# Fitting a nanobody to an acidic, partly hydrophobic face of RimP

This site on ribosome maturation factor RimP from Erysipelothrix mixes acidic side chains with exposed hydrophobic ones, across helix, strands and loop. The chemical problem is to cover the greasy parts without stripping water from carboxylates and leaving them unpartnered. All structures and outcomes here are model predictions, untested by experiment.

Target sequence: MEKYLEKIKPTAEALGLDIIDAELISNELLELSIARKDFKPVDLEICAKAGEAFGEALDYEIGLDVGSAGAERVILEEDYDNVVDQYVLIKFKNPIQGADYVEGTVISVDENEVVVSYRQKTALKKIAIERLNIKMLRLAVKV

Starting nanobody: DVQLVESGGGLVQPGGSLRLSCAASESIFSRYVLAWYRQGPGEQRELVAVIRSRGSTDYADSVKGRFTISRDNAKNMVYLLMSNLRPEDTAVYYCNRFYQRPWGQGTQVTVSS

Co-folded model of the target and the binder:
């Protein structure tokens, strides 16, 4: 598996993609989960472009399955700075104003806190969540 | 190496349905990623539908809700069920493993009144 990842990693960087997970199946198939570095959605067109480029980089030596890491994947703390303008769900370790979570758009991230804009009835409101109080942050699908 | 041969194309009226078949020359590894592509006149080949290694399916936006990809590993077959066909679906359709070579001959689908 390592040899395949080394060959495709420069191609992923050139396409603005991160390889989130990889699994080698029976030495016949490399399963890849990808995400965009800008955290915008990965659709079938992106998967197709990535698959074509990765296939060429591997000289078609092995089969590929290139798919999205998911519209609701958990975001690790080192990536919080990268989700500005994204729709997320944040669970709190300690309640804020009686709430255990917030779902909304990330407005800003600094070294101490994440600020989220959310809708309550017709009003847009903001909430600041200390990084230390974040139990889990994941991408979310706005309904 | 597995060869995939397309069939089942033809002339169909708008609103009609057609089922394309893709026969593999030998047993299909159950985790192969299998896909249908199409190429219209003067156009680039585009990915239309994929059935992934774990069985989930994805579709191009232009066919979502109208086309269904499926596979039957016991018969070494891949299918594309096309319904509510439109003139813009007119193309040569290809079946292949996800971004593998070589391409087959394809099967012509023509949607015309």
């Amino acid at each position: 598996m390592e040899k395949y990842l080394e060959k495709i990693k420069p191609t992923a960087e050139a396409l603005g993609l991160d390889i989130i997970d990889a699994e080698l199946i029976s030495n016949e198939l490399l399963e890849l989960s990808i995400a965009r570095k800008d955290f915008k959605p990965v659709d079938l067109e992106i998967c197709a472009k990535a698959g074509e480029a990765f296939g060429e980089a591997l000289d078609y030596e092995i089969g590929l399955d290139v798919g999205s890491a998911g519209a609701e994947r958990v975001i690790l703390e080192e990536d919080y700075d990268n989700v500005v303008d994204q729709y997320v769900l944040i669970k709190f370790k300690n309640p804020i104003q009686g709430a255990d979570y917030v779902e909304g758009t990330v407005i800003s991230v600094d070294e101490n806190e994440v600020v989220v804009s959310y809708r309550q009835k017709t009003a847009l409101k903001k909430i600041a969540i200390e990084r230390l109080n974040i139990k889990m942050l994941r991408l979310a699908v706005k309904v | 190496d597995v060869q995939l041969v397309e069939s089942g194309g033809g002339l169909v009226q708008p609103g009609g349905s057609l089922r394309l078949s893709c026969a593999a020359s030998e047993s299909i590894f159950s985790r192969y990623v299998l896909a249908w592509y199409r190429q219209g006149p003067g156009e680039q080949r585009e990915l239309v539908a994929v059935i992934r290694s774990r069985g989930s399916t994805d579709y191009a936006d232009s066919v979502k809700g109208r086309f269904t990809i499926s596979r039957d590993n016991a018969k070494n077959m891949v299918y594309l069920l096309m319904s509510n066909l439109r003139p813009e679906d007119t193309a040569v359709y290809y079946c292949n493993r996800f971004y593998q070579r070589p391409w087959g001959q394809g099967t012509q689908v023509t949607v015309s009144s």

Numbering is sequential along each chain, with no antibody scheme. Replacements are always in the nanobody, and each candidate is compared with the parent sequence, the best design so far.

## Candidate 1: V33I, R101N

In the computational screen, V33I with R101N is predicted to weaken binding greatly. In the parent, V33 in CDR1 rests against target D65, and R101 in CDR3 lies against and hydrogen-bonds to target Y60. The variant has no reliable pose, so crowding by isoleucine and asparagine's shorter reach are only possibilities. The parent stays.

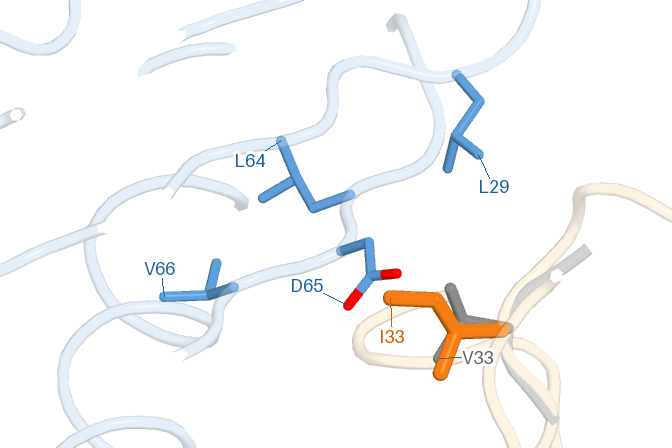
V33I overlaid on the parent's pose near target L29, L64, D65 and V66, with the old side chain gray, the new orange and target residues blue. In every panel, a dashed line is a polar contact in that particular model; only those that persist from model to model count as bonds in the text.

## Candidate 2: R97G, R101S

R97G with R101S, modelled against the target, gives a large loss in affinity. R97 in CDR3 has no steady target contact, though glycine could loosen the loop. Serine is probably too short to replace R101 against target Y60. No convincing complex emerges to test either idea, and both are dropped.

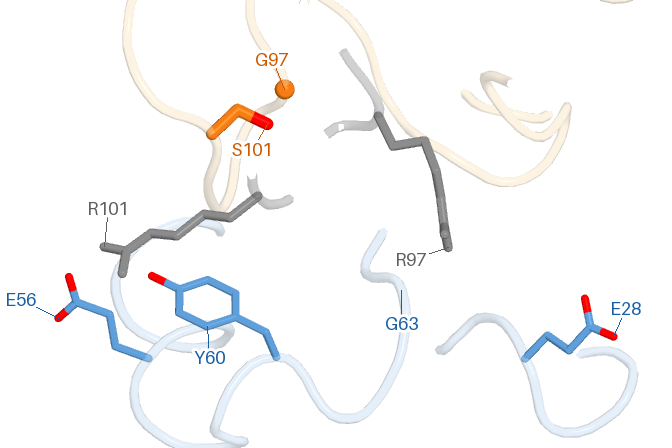
R97G and R101S with target E28, E56, Y60 and G63.

## Candidate 3: Y32R, D58I

Following Y32R and D58I, the predicted complex is far less stable. Y32 in CDR1 only grazes target E28, while D58 in CDR2 leans on target L44. Arginine near an acid and isoleucine near a leucine sound sensible, yet the model cannot place this binder confidently. The parent's contacts do not explain why, and neither replacement is kept.

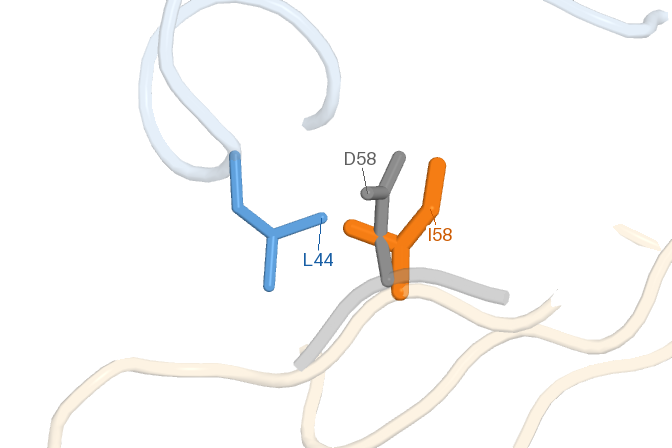
D58I beside target L44.

## Candidate 4: R31N, Y99F

With R31N and Y99F, predicted binding improves. Binder position 31, in CDR1, trades a salt bridge with target E31 for a hydrogen bond to target E28. F99 in CDR3 keeps tyrosine's contacts with target helix residues A48, G51 and E52, and adds strand residues L64 and V66. Losing the hydroxyl plausibly suits this hydrophobic patch, although the two effects cannot be separated.

Binder V33 also gains target L29, and binder F98 gains target D65. This becomes the parent sequence.

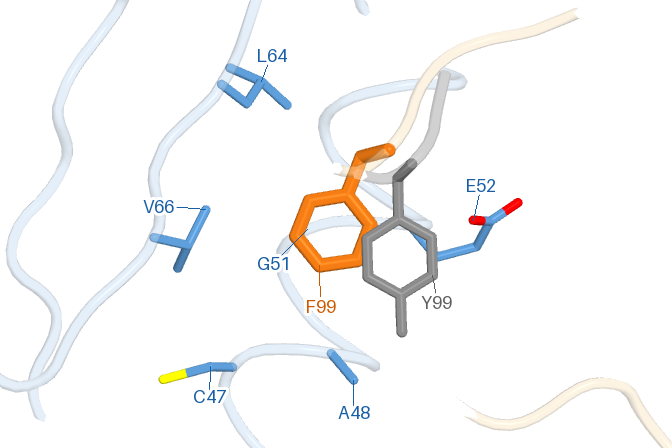
Y99F among target A48, G51, E52, L64 and V66.

## Candidate 5: Y32Q, F98W

Together, Y32Q and F98W are predicted to strengthen binding. Q32 merely brushes target E28 and G63, where tyrosine had no steady contact in this parent. In CDR3, F98 touches target D65, whereas W98 spans L44, D65 and V66. The larger ring is a plausible, though not isolated, source of the gain.

Both carry forward, despite binder L47 losing target A48 and binder S53 losing its hydrogen bond to target E31.

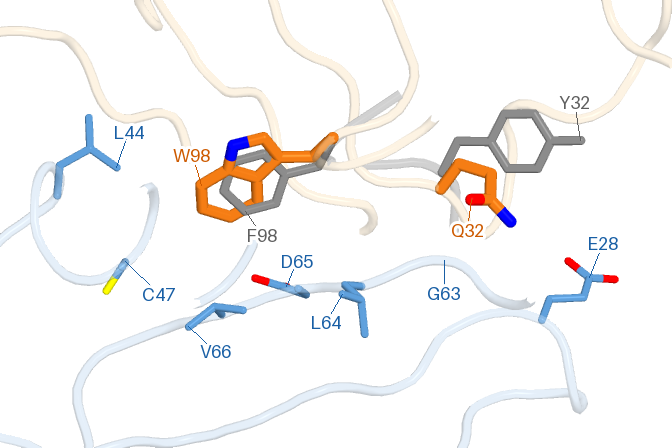
F98W and Y32Q with target E28, L44, G63, D65 and V66.

## Candidate 6: F99W, Q100V

The F99W, Q100V variant shows a large computed loss in affinity. W99 retains the target helix but loses L64 and V66, suggesting that the bigger ring fits poorly between helix and strand. Valine cannot make Q100's hydrogen bond to the backbone of target I62. Binder V33 also loses target L29, and despite gains at binder V50 and S53, the parent stands.

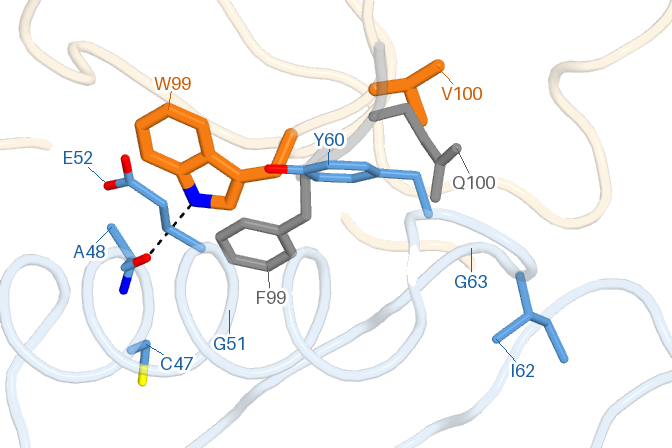
F99W and Q100V near target A48, G51, E52 and I62.

## Candidate 7: N31I, R52Y, Y59T

After N31I, R52Y and Y59T, the modelled complex is much less stable. I31 still touches target E28 but cannot hydrogen-bond to it. Y52 in CDR2 stays against target D65 without arginine's salt bridge or its hydrogen bond to the V66 backbone. Binder position 59 skims target L44 either way. Covering acids while removing their partners is a likely cost, and all three are discarded.

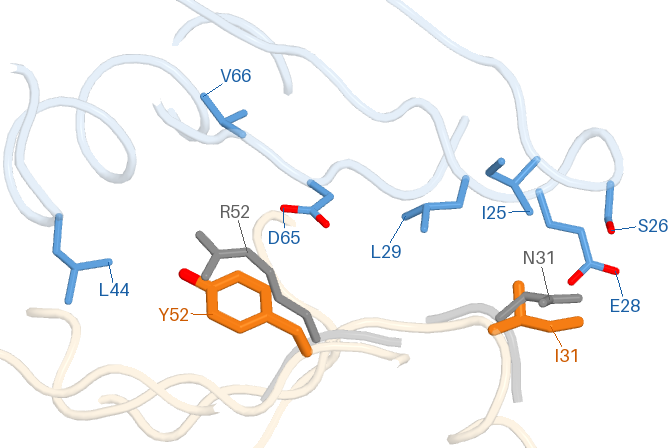
N31I and R52Y with target E28, D65 and V66.

## Candidate 8: F99W, R101N

With F99W and R101N, predicted binding weakens sharply. Of phenylalanine's target contacts, W99 keeps only E52. In this parent R101 forms a salt bridge with target E52 and lies against Y60, while N101 only grazes Y60. Binder W98 also shifts from target L44 and D65 to C47 and A48, suggesting a wider disturbance of CDR3. The parent is unchanged.

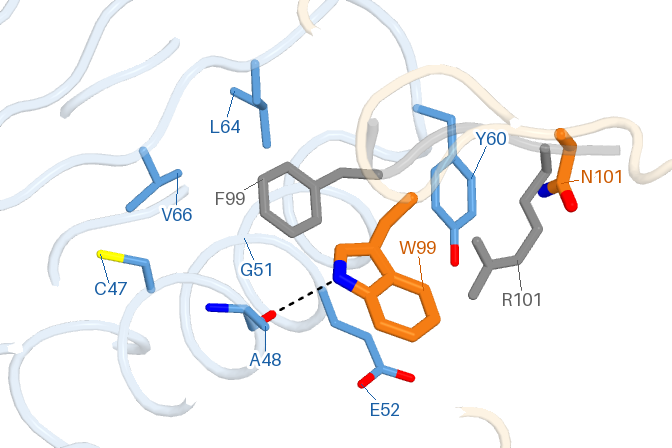
F99W and R101N with target A48, E52, Y60, L64 and V66.

## Candidate 9: N31R, D58N, F99W

The screen predicts much weaker binding for N31R, D58N and F99W. Binder R31 regains its salt bridge with target E31 in place of the E28 hydrogen bond, and N58 still meets target L44. W99 hydrogen-bonds to the target A48 backbone but again loses L64 and V66. That recurring loss suggests new polar bonds cannot make up for hydrophobic fit here. None is kept.

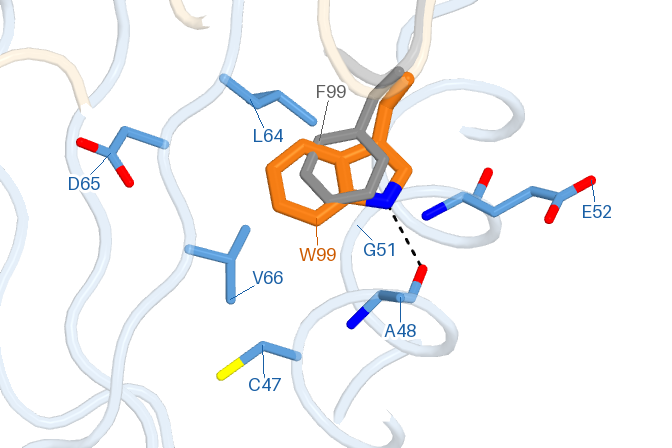
F99W near target A48, G51, E52, L64 and V66.

## Candidate 10: D58E, Q100G

D58E with Q100G gives essentially no change in predicted affinity. E58 touches target L44 as aspartate does. G100 gives up the hydrogen bond to target I62, binder R54 loses its salt bridge with target E31, and binder Q32 gains a hydrogen bond to the target E28 backbone. The lost bonds may be dispensable or simply offset. The parent stays.

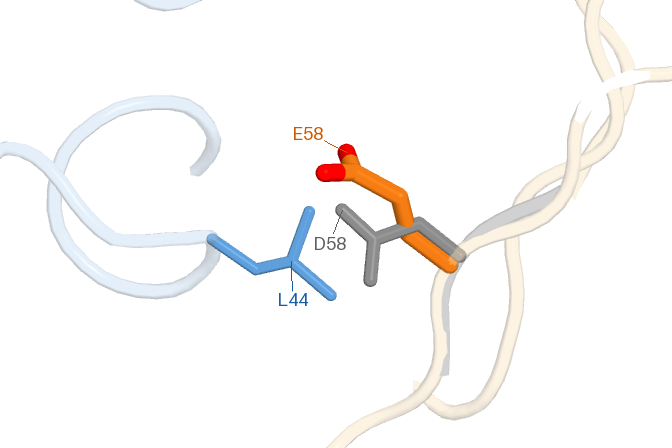
D58E beside target L44.

## Candidate 11: V33L, Y59D, F99Y

Following V33L, Y59D and F99Y, the complex is predicted to be far less stable, with no trustworthy pose. Leucine may crowd valine's place against target L29 and D65, and aspartate puts a charge near target L44. Y99 was compatible with the starting pose, so its hydroxyl alone is an unlikely explanation. All are dropped.

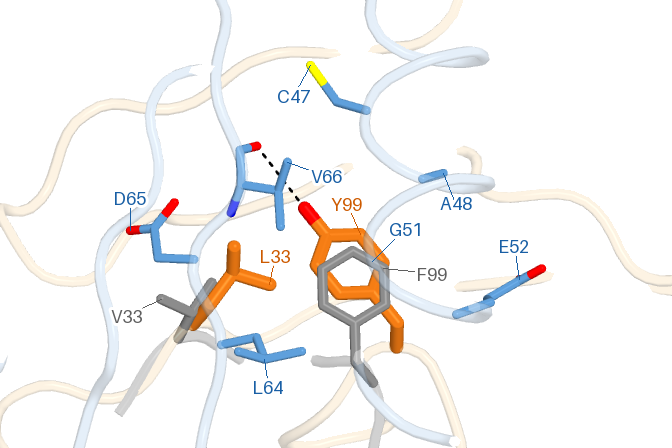
F99Y and V33L with target A48, G51, L64, D65 and V66.

## Candidate 12: S53T, R54D, D58E

With S53T, R54D and D58E, all in CDR2, modelled binding improves. T53, like serine, only brushes target L29 and E31, and E58 maintains contact with target L44. D54 gives up arginine's salt bridge with target E31 and finds no steady partner. The contacts do not explain the gain, but that bridge appears unnecessary. This is the new parent sequence.

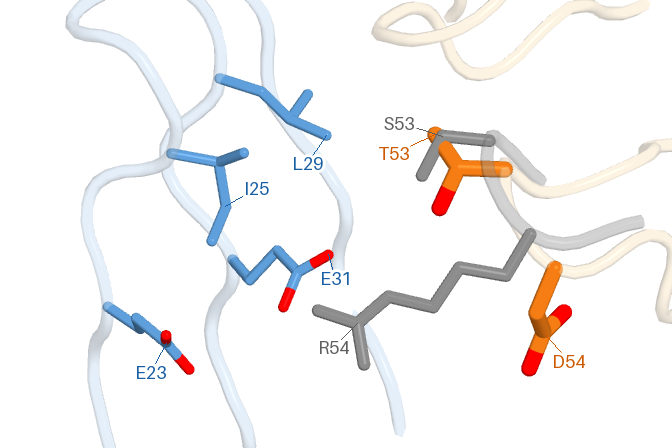
S53T and R54D near target E23, I25, L29 and E31.

## Candidate 13: N31R, W98Q

N31R with W98Q is predicted to weaken binding greatly. R31 forms a salt bridge with target E28, which asparagine only grazes in this parent. Q98, however, gives up tryptophan's coverage of target L44, D65 and V66 and hardly reaches L64. The missing aromatic surface probably outweighs the new ion pair, so the parent stays.

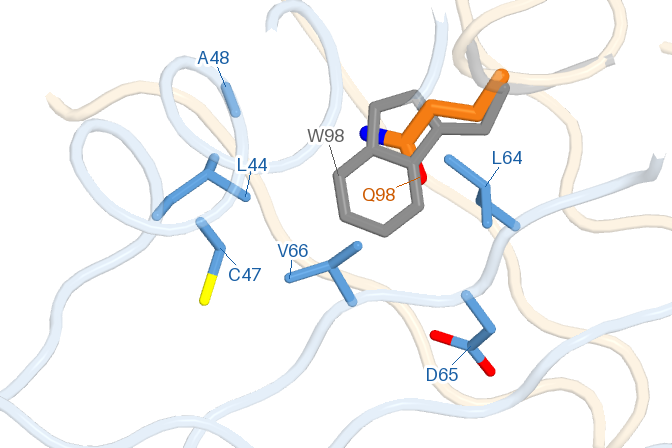
W98Q with target L44, L64, D65 and V66.

## Candidate 14: V33K, E58R

V33K with E58R brings a large predicted loss in affinity and no dependable pose. Positive charge might seem to suit an acidic target, but V33 sits against target L29 as well as D65, and E58 lies against target L44. Long, charged side chains may fit these spots poorly. Neither is retained.

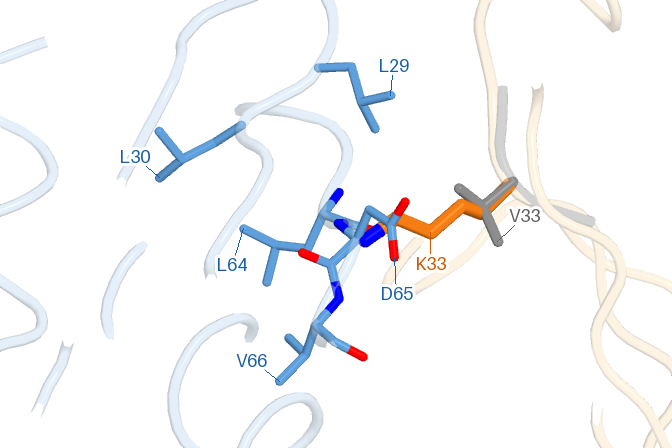
V33K overlaid on the parent's pose near target L29, L64, D65 and V66.

## Candidate 15: R52K, E58R

After R52K and E58R, the computed complex is far less stable, and its pose is uncertain. Lysine keeps the charge but lacks the guanidinium group that lets binder R52 engage both target D65 and the V66 backbone. E58R, beside target L44, also appears in the previous candidate and could itself be responsible. The parent stands.

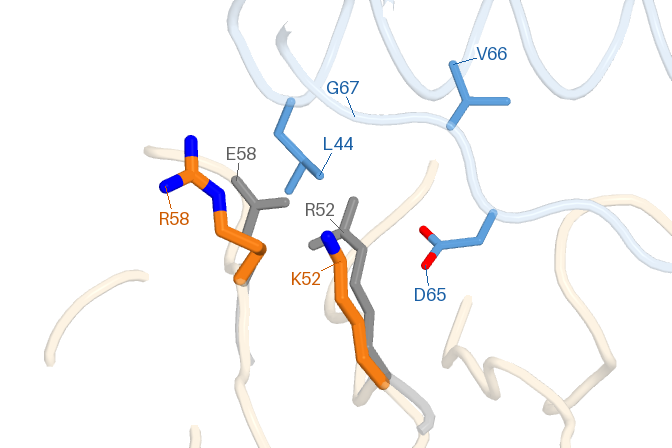
R52K and E58R with target L44, D65 and V66.

## What this target wants

Candidate 12 is the best overall, with a confidently modelled interface and much stronger predicted binding than the start. It carries R31N, Y32Q, S53T, R54D, D58E, F98W and Y99F.

Final sequence: DVQLVESGGGLVQPGGSLRLSCAASESIFSNQVLAWYRQGPGEQRELVAVIRTDGSTEYADSVKGRFTISRDNAKNMVYLLMSNLRPEDTAVYYCNRWFQRPWGQGTQVTVSS

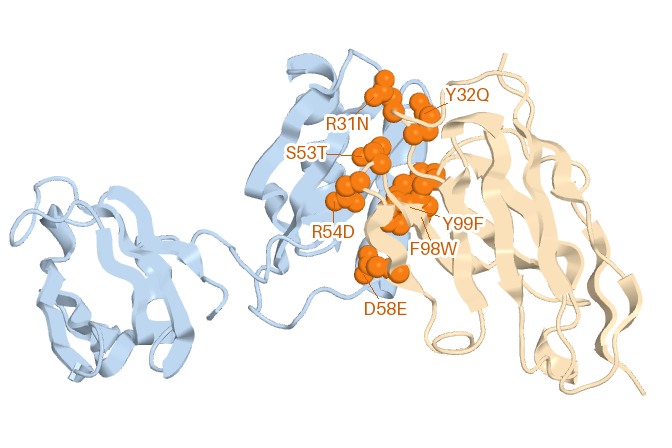
The final complex, with the target pale blue, the binder pale orange and changed side chains as orange spheres.

The predictions favor an aromatic pair in CDR3: W98 across target L44, D65 and V66, and F99 bridging the target helix to L64 and V66. Around it they favor two binder arginines, R52 for target D65 and the V66 backbone, and R101 for target E52 and Y60. Compact binder V33 fits against target L29 and D65, while framework L47 and acidic E58 flank target L44. Binder Q100 bonds to the target I62 backbone but appears more negotiable.

Since replacements were made in groups, the cautions are inferences. The predictions argue against tryptophan at binder position 99, enlarging V33, shrinking W98, replacing R52 or R101, and arginine at 58. They also give no reason to chase every target acid with a positive charge, as the best design leaves E23 and E31 without salt bridges.